Mutations in a minibinder against an Actinomadura ATP-binding protein

The site on this Actinomadura ATP-binding protein poses two chemical problems at once. The edge of a β-sheet offers backbone groups that need hydrogen-bond partners, while beside it lies a patch of aromatic and aliphatic side chains bordered by charged ones. A binder has to pair with the first and cover the second in a single pose. All structures and binding effects described here come from computation, and none has been measured.

Target sequence: MVEMLPLVAEVGSVAVGRRWLRDVLEPEFGEGHPKVDDTLQALSEVLTNAVLYGTGRHVRVTCTVDGDGAEVAVHNDGRAGGMRPQRQNAAPDAEGGRGLDLVAAFSDQWGIKLIPPDEVKVWFRVRFA

Starting binder, 68 residues: MRKFRVVLKDSIEVVPVGPKFDPSALRKVYRIVREVKAKGLSLEEKAKEIYKDLKEEFGDDVTLINLN

Folding the sequences together gives this model.
Amino acid sequence: MVEMLPLVAEVGSVAVGRRWLRDVLEPEFGEGHPKVDDTLQALSEVLTNAVLYGTGRHVRVTCTVDGDGAEVAVHNDGRAGGMRPQRQNAAPDAEGGRGLDLVAAFSDQWGIKLIPPDEVKVWFRVRFA
Amino acid sequence: MRKFRVVLKDSIEVVPVGPKFDPSALRKVYRIVREVKAKGLSLEEKAKEIYKDLKEEFGDDVTLINLN
Repeated sequence: MVEMLPLVAEVGSVAVGRRWLRDVLEPEFGEGHPKVDDTLQALSEVLTNAVLYGTGRHVRVTCTVDGDGAEVAVHNDGRAGGMRPQRQNAAPDAEGGRGLDLVAAFSDQWGIKLIPPDEVKVWFRVRFA
Repeated sequence: MRKFRVVLKDSIEVVPVGPKFDPSALRKVYRIVREVKAKGLSLEEKAKEIYKDLKEEFGDDVTLINLN
């Protein structure tokens, strides 16, 4: 099962993406499942990064559910003409070490893929079993 | 042990060696990839540049694998 959400590349879209991802994951893995909140937090980090540092006016969020797990990805196509000049003024090192440890404990793997000509995909995988 | 692999085929993929999701590392790697993407380089040249920039940022624990 693959779900996709197109978003405008702006900070307000992060909350939209989180709510959407909850609505995808909870029917599959259970309402209130403890790893769902962790997965939403990881999406917030990846999506915020794409909005602040990516190129293009749009991003796409995908969620691929397969058995007891899911892959969540954020795609920038990076096309010129939509990039906003932004200072890096988000709390760049403010996430704290404890939050990183919790995210790392649930995530199996992550990566960044540069797909010619200009797409950047950031993905991470979670097992819910 | 190596911290990252840069895998070149018909795309370039940067994957950490451990399973840990790390938002700080993600931001740094994303910036490196975005900056190299913008250069007028071949895909192979981009992979080598990403590899070099990752070594500067994270140290020598980076591997470049060319599957072509």

In the starting model, the binder's second strand pairs through I12 and V14 with the backbone of target L114 and I112. Its first helix lays L26, V29, Y30 and V33 across target I112 and its neighbours. Each candidate carries several binder mutations and is compared with the parent, the best design up to that point.

(1) R5K/P23L/T63E is made from the starting design, in which binder P23, in the first helix, touches target E45, while R5 and T63 sit on strands with no lasting target contact. Predicted binding is improved. L23 still meets E45, K5 and E63 stay clear of the target, and binder K37 adds a hydrogen bond to the backbone of target G78. These small differences do not identify a cause. All three mutations pass into the new parent.

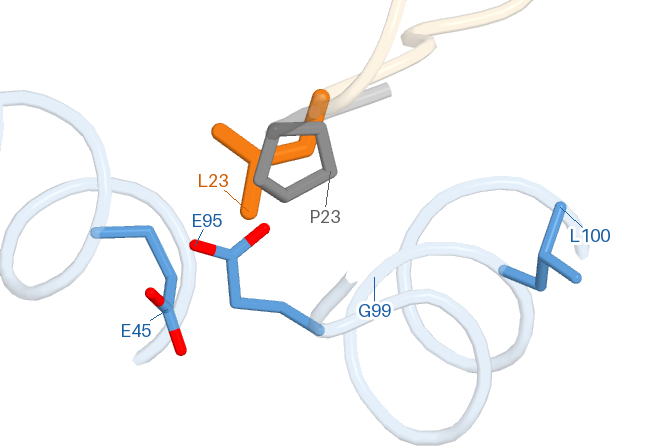
P23L near target E45, E95, G99 and L100, with the old side chain gray, the new one orange and target residues blue. The close-ups each come from a single predicted structure, whose polar contacts are dashed; a bond that most other predictions lack is treated as absent in the text.

(2) D22S/L23P/D61E restores the proline where binder L23 touches target E45 and alters two loop residues: D22, which grazes target W110, and D61, away from the interface. The combination is expected to enhance affinity. The binder shifts, bringing P23 against target D101 and A105, L26 against L100 and V103, and K20 into a hydrogen bond with the backbone of S107. Neither S22 nor E61 holds a contact. Better burial of L26 may outweigh losses such as binder Y30's hydrogen bond to target N76. Proline alone cannot explain the shift, since the starting design has it too. This candidate becomes the parent.

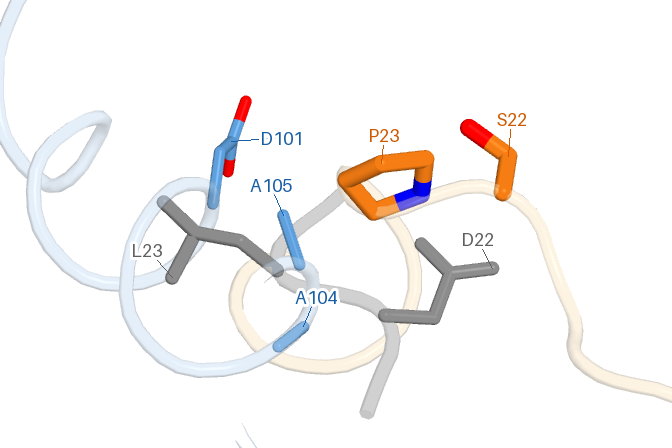
L23P and D22S near target D101, A104 and A105, with the old binder laid onto the new pose.

(3) V15D/R31S/L43M replaces binder V15, which rests on target W123 from the pairing strand, R31, which has no steady partner, and L43, which meets target P116 from the second helix. The set is predicted to be severely damaging, and no reliable pose emerges. Aspartate is a poor strand former and is costly to desolvate against an indole ring, so V15D is a plausible cause. The parent is kept.

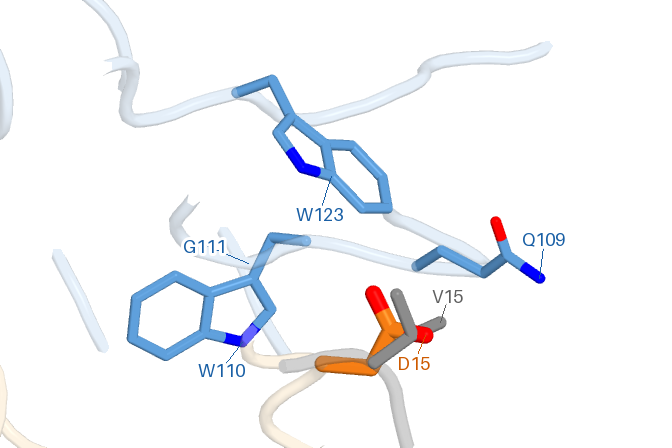
V15D beside target Q109, W110, G111 and W123.

(4) E13S/P23R/K37Q changes three contacting residues. Binder E13 lies against target K113 and hydrogen-bonds to W123, and P23 meets D101 and A105. K37 lies along target L114, D118 and V120, hydrogen-bonding to T55 and the D118 backbone. Predicted binding is greatly reduced. S13 hardly reaches the target, Q37 lacks the lysine's hydrogen bonds, and R23 forms salt bridges with target E45 and D93 in a shifted pose. Exposed ion pairs apparently fail to repay the lost packing, including that of binder L26 on target V103.

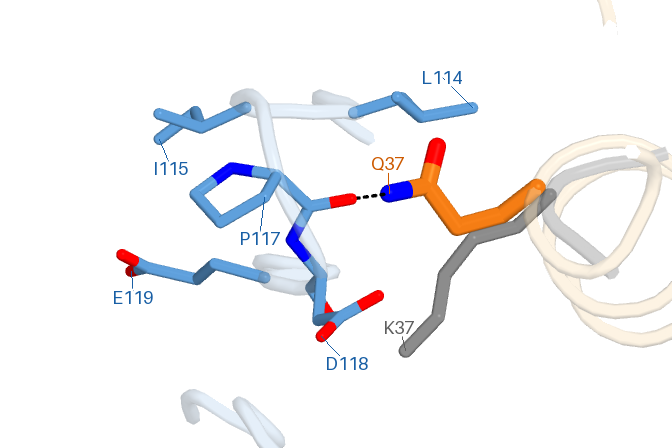
K37Q near target L114, I115, P117 and D118, with the old binder laid onto the new pose.

(5) V15F/R27Y/K37L alters binder V15 on target W123, K37 with its two hydrogen bonds, and R27, which forms a salt bridge with target D101 but also lies against the like-charged R98. Predicted binding is essentially unchanged. F15 keeps the W123 contact, Y27 meets target G97, and L37 touches D118. The polar contacts of R27 and K37 therefore seem dispensable, although gains and losses could be cancelling. The parent stays in place.

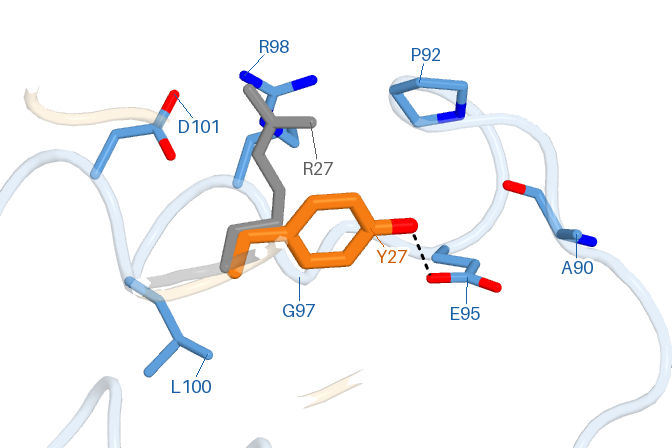
R27Y among target E95, G97, R98, L100 and D101.

(6) D10W/P23N/L26T changes binder D10, at the fringe of target P116, P23 on D101 and A105, and L26, which nestles among target L100, V103, A104, W110 and I112. These mutations are expected to reduce affinity sharply. The pose moves, W10 lies on P116, and N23 hydrogen-bonds to target N49 and the G97 backbone. T26 retains only L100, suggesting that a short, partly polar side chain underfills this hydrophobic pocket.

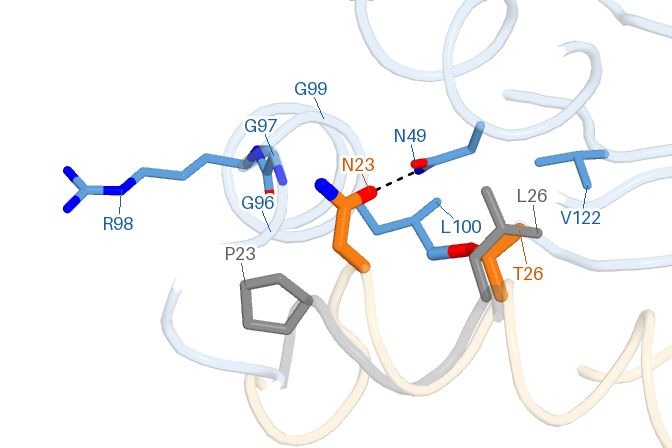
P23N and L26T near target N49, G96, G97 and L100, with the old binder laid onto the new pose.

(7) S11D/P16G/L26F involves binder S11, against target K113 and I115, P16, on W110, and the pocket residue L26. The model predicts strongly impaired binding. D11 gains a salt bridge with K113 and G16 a backbone hydrogen bond with W110. In the shifted pose, F26 reaches target V46, N49 and V122 but leaves V103 and A104. The ring may fit poorly, and glycine probably loosens the strand.

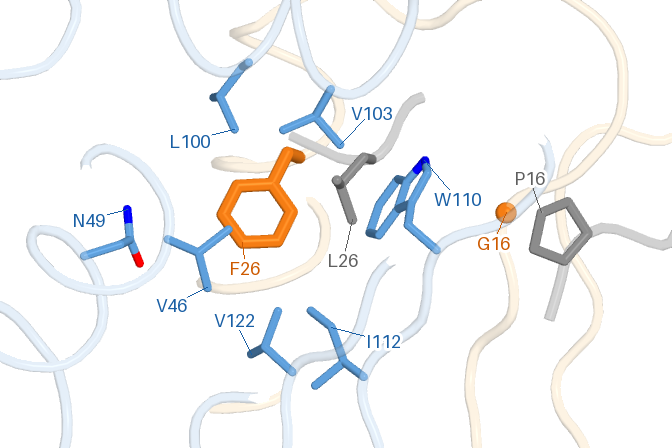
L26F and P16G with target V46, N49, L100, W110 and I112.

(8) P16E/L26M/K37V replaces binder P16 on target W110, L26 in its pocket, and K37 beside target L114 and D118. Predicted binding is reduced. E16 hydrogen-bonds to W110 and V37 still touches L114 and D118. M26 keeps W110 but trades its other partners for target V46 and N49. Methionine preserves leucine's greasiness without its branched shape, which may account for part of the loss.

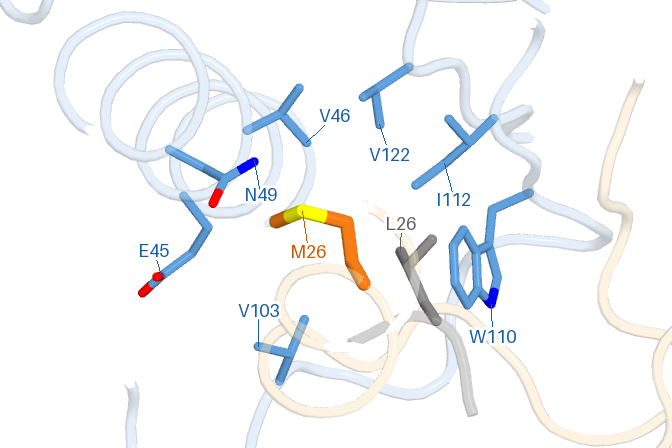
L26M near target V46, N49, V103, W110 and I112.

(9) E13L/P23Q/L43F removes binder E13's hydrogen bond to target W123, the proline on D101 and A105, and the leucine on P116. A large fall in affinity is predicted. Q23 moves to target L100, F43 spreads over L114, I115 and P116, and L13 pairs with the I112 backbone. Binder I12 loses its backbone bond to L114, so the strand appears to have slipped out of register.

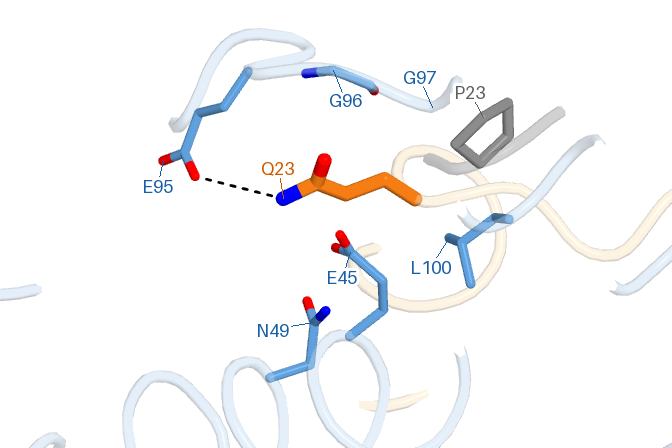
P23Q near target E45, N49, G97 and L100, with the old binder laid onto the new pose.

(10) V14M/L26F/R31M changes binder V14, backbone-paired with target I112, along with the buried L26 and the free R31. The trio is predicted to be highly damaging. M14 keeps the pairing and M31 reaches target Y53, but F26 again misses V103 and A104. Binder P23 also leaves target A105, as though the larger ring unseats that end of the helix.

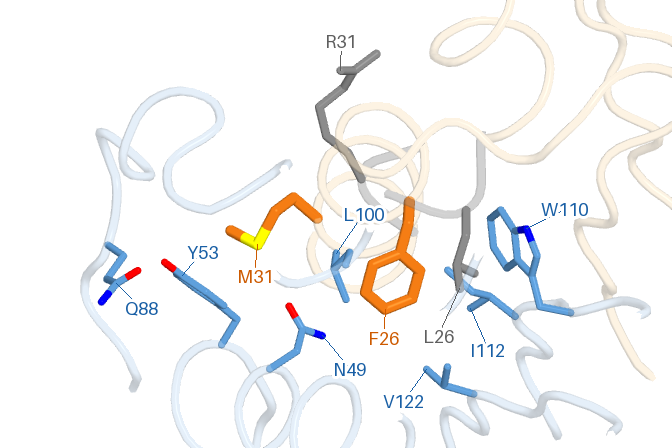
L26F and R31M with target N49, Y53, L100, W110 and I112.

(11) E13F/K20Y/R27Q alters three polar binder residues: E13, bonded to target W123, K20, bonded to the S107 backbone, and R27, paired with D101. Predicted binding is much reduced. F13 retains only target K113, Y20 makes a backbone hydrogen bond to W110, and Q27 turns to Y53 as the pose shifts. Since candidate 5 tolerates the loss of R27, the changes at 13 and 20 are the likelier causes.

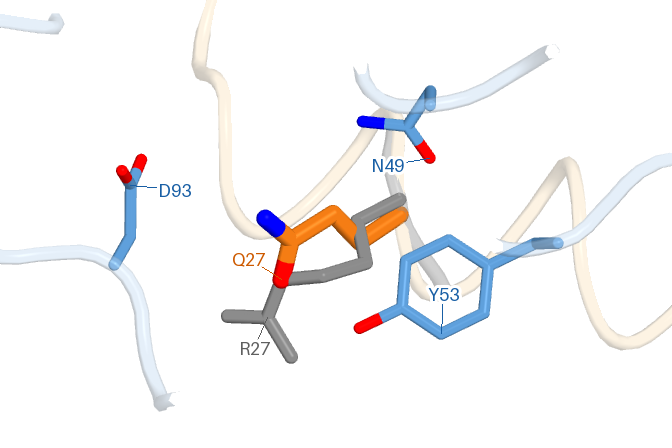
R27Q near target N49, Y53 and D93, with the old binder laid onto the new pose.

(12) P16V/K37W/L43S replaces binder P16 on target W110, and K37 and L43, which flank the target loop around P116. Together they are expected to reduce affinity substantially. W37 covers target L114 and P116 through D118, S43 loses contact, and V16 pairs with the I112 backbone, originally the partner of binder V14. With binder S11 also leaving target K113 and I115, a displaced strand is the likely problem.

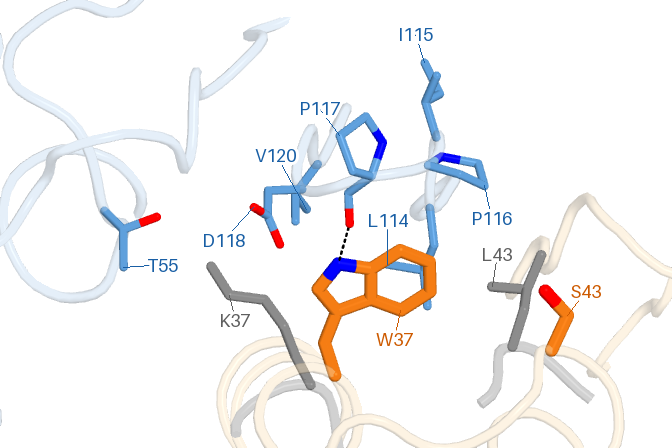
K37W and L43S beside target L114, I115, P116, P117 and D118.

(13) F4T/L26A/R31G shrinks binder F4, which skims target W110, the buried L26, and the non-contacting R31. These changes are predicted to impair binding severely. The pose shifts, T4 and G31 touch nothing on the target, and A26 reaches only L100 and W110. A methyl group probably leaves the pocket underfilled, while glycine may destabilize the helix.

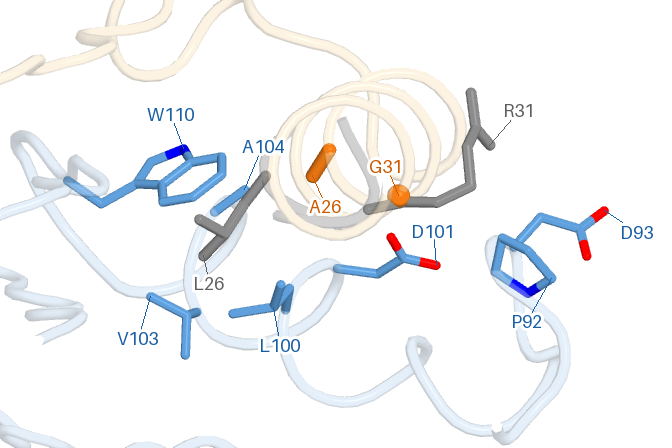
L26A and R31G with target L100, D101, V103, A104 and W110.

(14) K20R/L26Q/V33G changes binder K20, bonded to target S107, and L26 and V33, which both cover I112. Predicted binding drops steeply. In a shifted pose, R20 forms a salt bridge with target D101, Q26 hydrogen-bonds to N49 and the V46 backbone, and G33 makes no contact. The new polar bonds seem a poor exchange for hydrophobic burial.

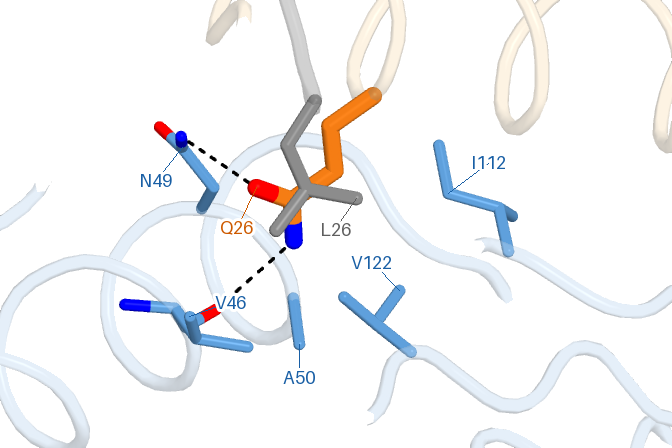
L26Q near target V46, N49, A50 and I112, with the old binder laid onto the new pose.

(15) E13D/P23A/V33T makes conservative changes to binder E13 on target K113 and W123, P23 on D101 and A105, and V33 on I112. The predicted effect is very damaging. D13 keeps K113 but lacks the W123 bond, presumably for want of reach, and A23 keeps only D101. T33 meets I112 and target L114, where its hydroxyl may be costly to bury.

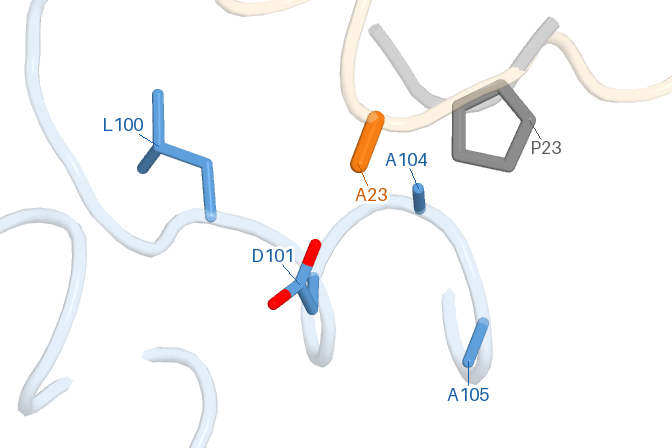
P23A beside target L100, D101, A104 and A105.

(16) S11N/V15D/P23F replaces binder S11 on target K113 and I115, V15 on W123, and P23 on D101 and A105. The candidate is expected to have far lower affinity. N11 keeps only I115, D15 makes glancing contacts, and F23 moves to target E45 and L102 in an altered pose. Binder E13 also loses its W123 bond. As in candidate 3, aspartate seems ill suited to position 15.

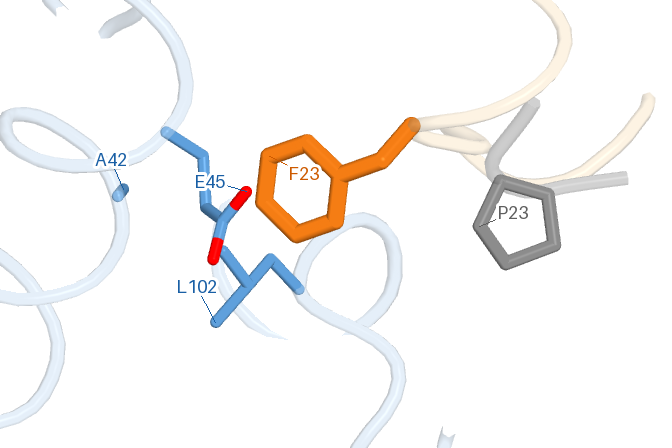
P23F near target A42, E45 and L102, with the old binder laid onto the new pose.

(17) P16G/R27E/K48E changes binder P16 on target W110, R27 between R98 and D101, and K48, which lacks a target partner. Predicted binding is heavily impaired. G16 again bonds to the W110 backbone, E48 remains free, and E27 meets target G97 without pairing with R98. Repulsion from D101 and a more flexible strand could both contribute.

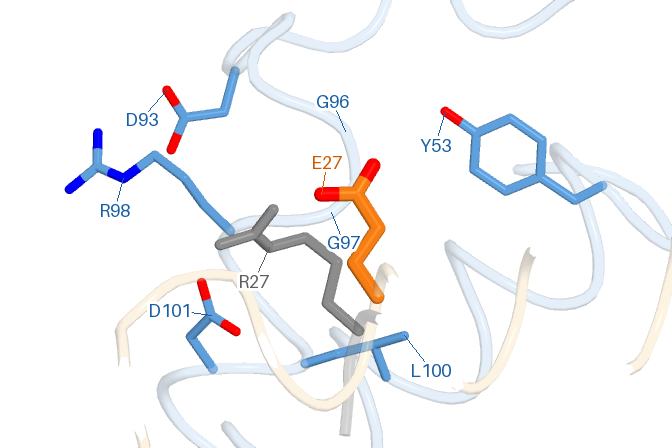
R27E among target D93, G97, R98, L100 and D101.

(18) S11D/L26F/R34I alters binder S11 beside target K113 and I115, L26 in the pocket, and R34 on Y53. Predicted affinity is far below the parent's, and the complex cannot be modelled with confidence. There are no contacts to interpret, but phenylalanine at 26 also accompanies large losses in candidates 7 and 10.

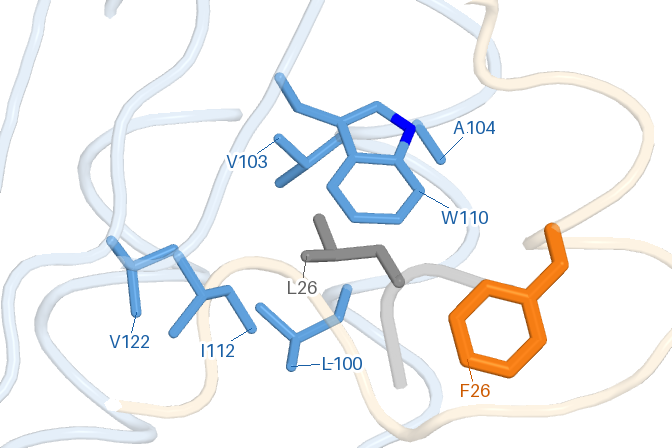
L26F with target L100, V103, A104, W110 and I112, with the variant laid onto the earlier design's pose.

(19) I12T/R31E/K46R changes binder I12, which both pairs with and rests on target L114, the free R31, and K46, which brushes L114 and P117. The mutations are predicted to be extremely damaging, leaving no dependable pose. Threonine could in principle keep the backbone bond, so lost hydrophobic cover of L114 is one possible, unproven reason.

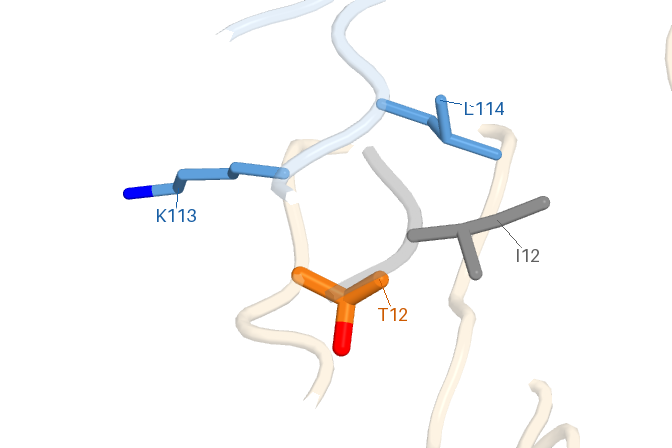
I12T beside target K113 and L114.

The best design overall is candidate 2, which differs from the start by R5K/D22S/D61E/T63E. Its interface is modelled with confidence and its predicted binding is greatly improved over the start. None of the four new side chains holds a steady target contact, so their influence is presumably indirect.

Final binder: MRKFKVVLKDSIEVVPVGPKFSPSALRKVYRIVREVKAKGLSLEEKAKEIYKDLKEEFGDEVELINLN

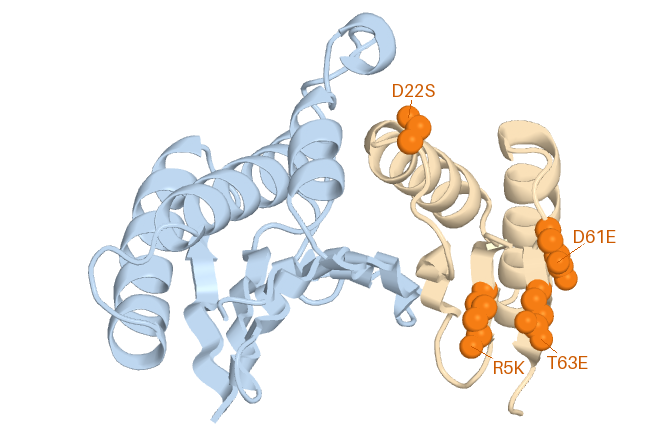
The final complex, with the target pale blue, the binder pale orange and side chains that differ from the start as orange spheres.

The predictions favor a binder that pairs a strand with the target's sheet and covers the adjacent apolar patch with a helix, though grouped mutations leave each position's share uncertain. On the strand, binder I12 and V14 should stay in register with target L114 and I112. The preferred side chains are hydrophobic at 12, glutamate at 13 to reach target W123, valine or phenylalanine at 15, and proline at 16 against W110. In the following loop, binder K20 supplies a hydrogen bond to the backbone of target S107.

On the helix, the predictions favor leucine at 26 among target L100, V103, A104, W110 and I112, as every smaller, larger or more polar replacement tried accompanies a loss. Proline at 23 suits the final pose. Binder V29, Y30 and V33 complete the cover over target I112, and L43 from the second helix rests on P116. Positions 27 and 37 appear more permissive, accepting tyrosine and leucine in one combination. The changes to avoid are aspartate at 15, glycine in the contacting strand or helix, and new salt bridges or hydrogen bonds that come at the expense of hydrophobic packing or strand register.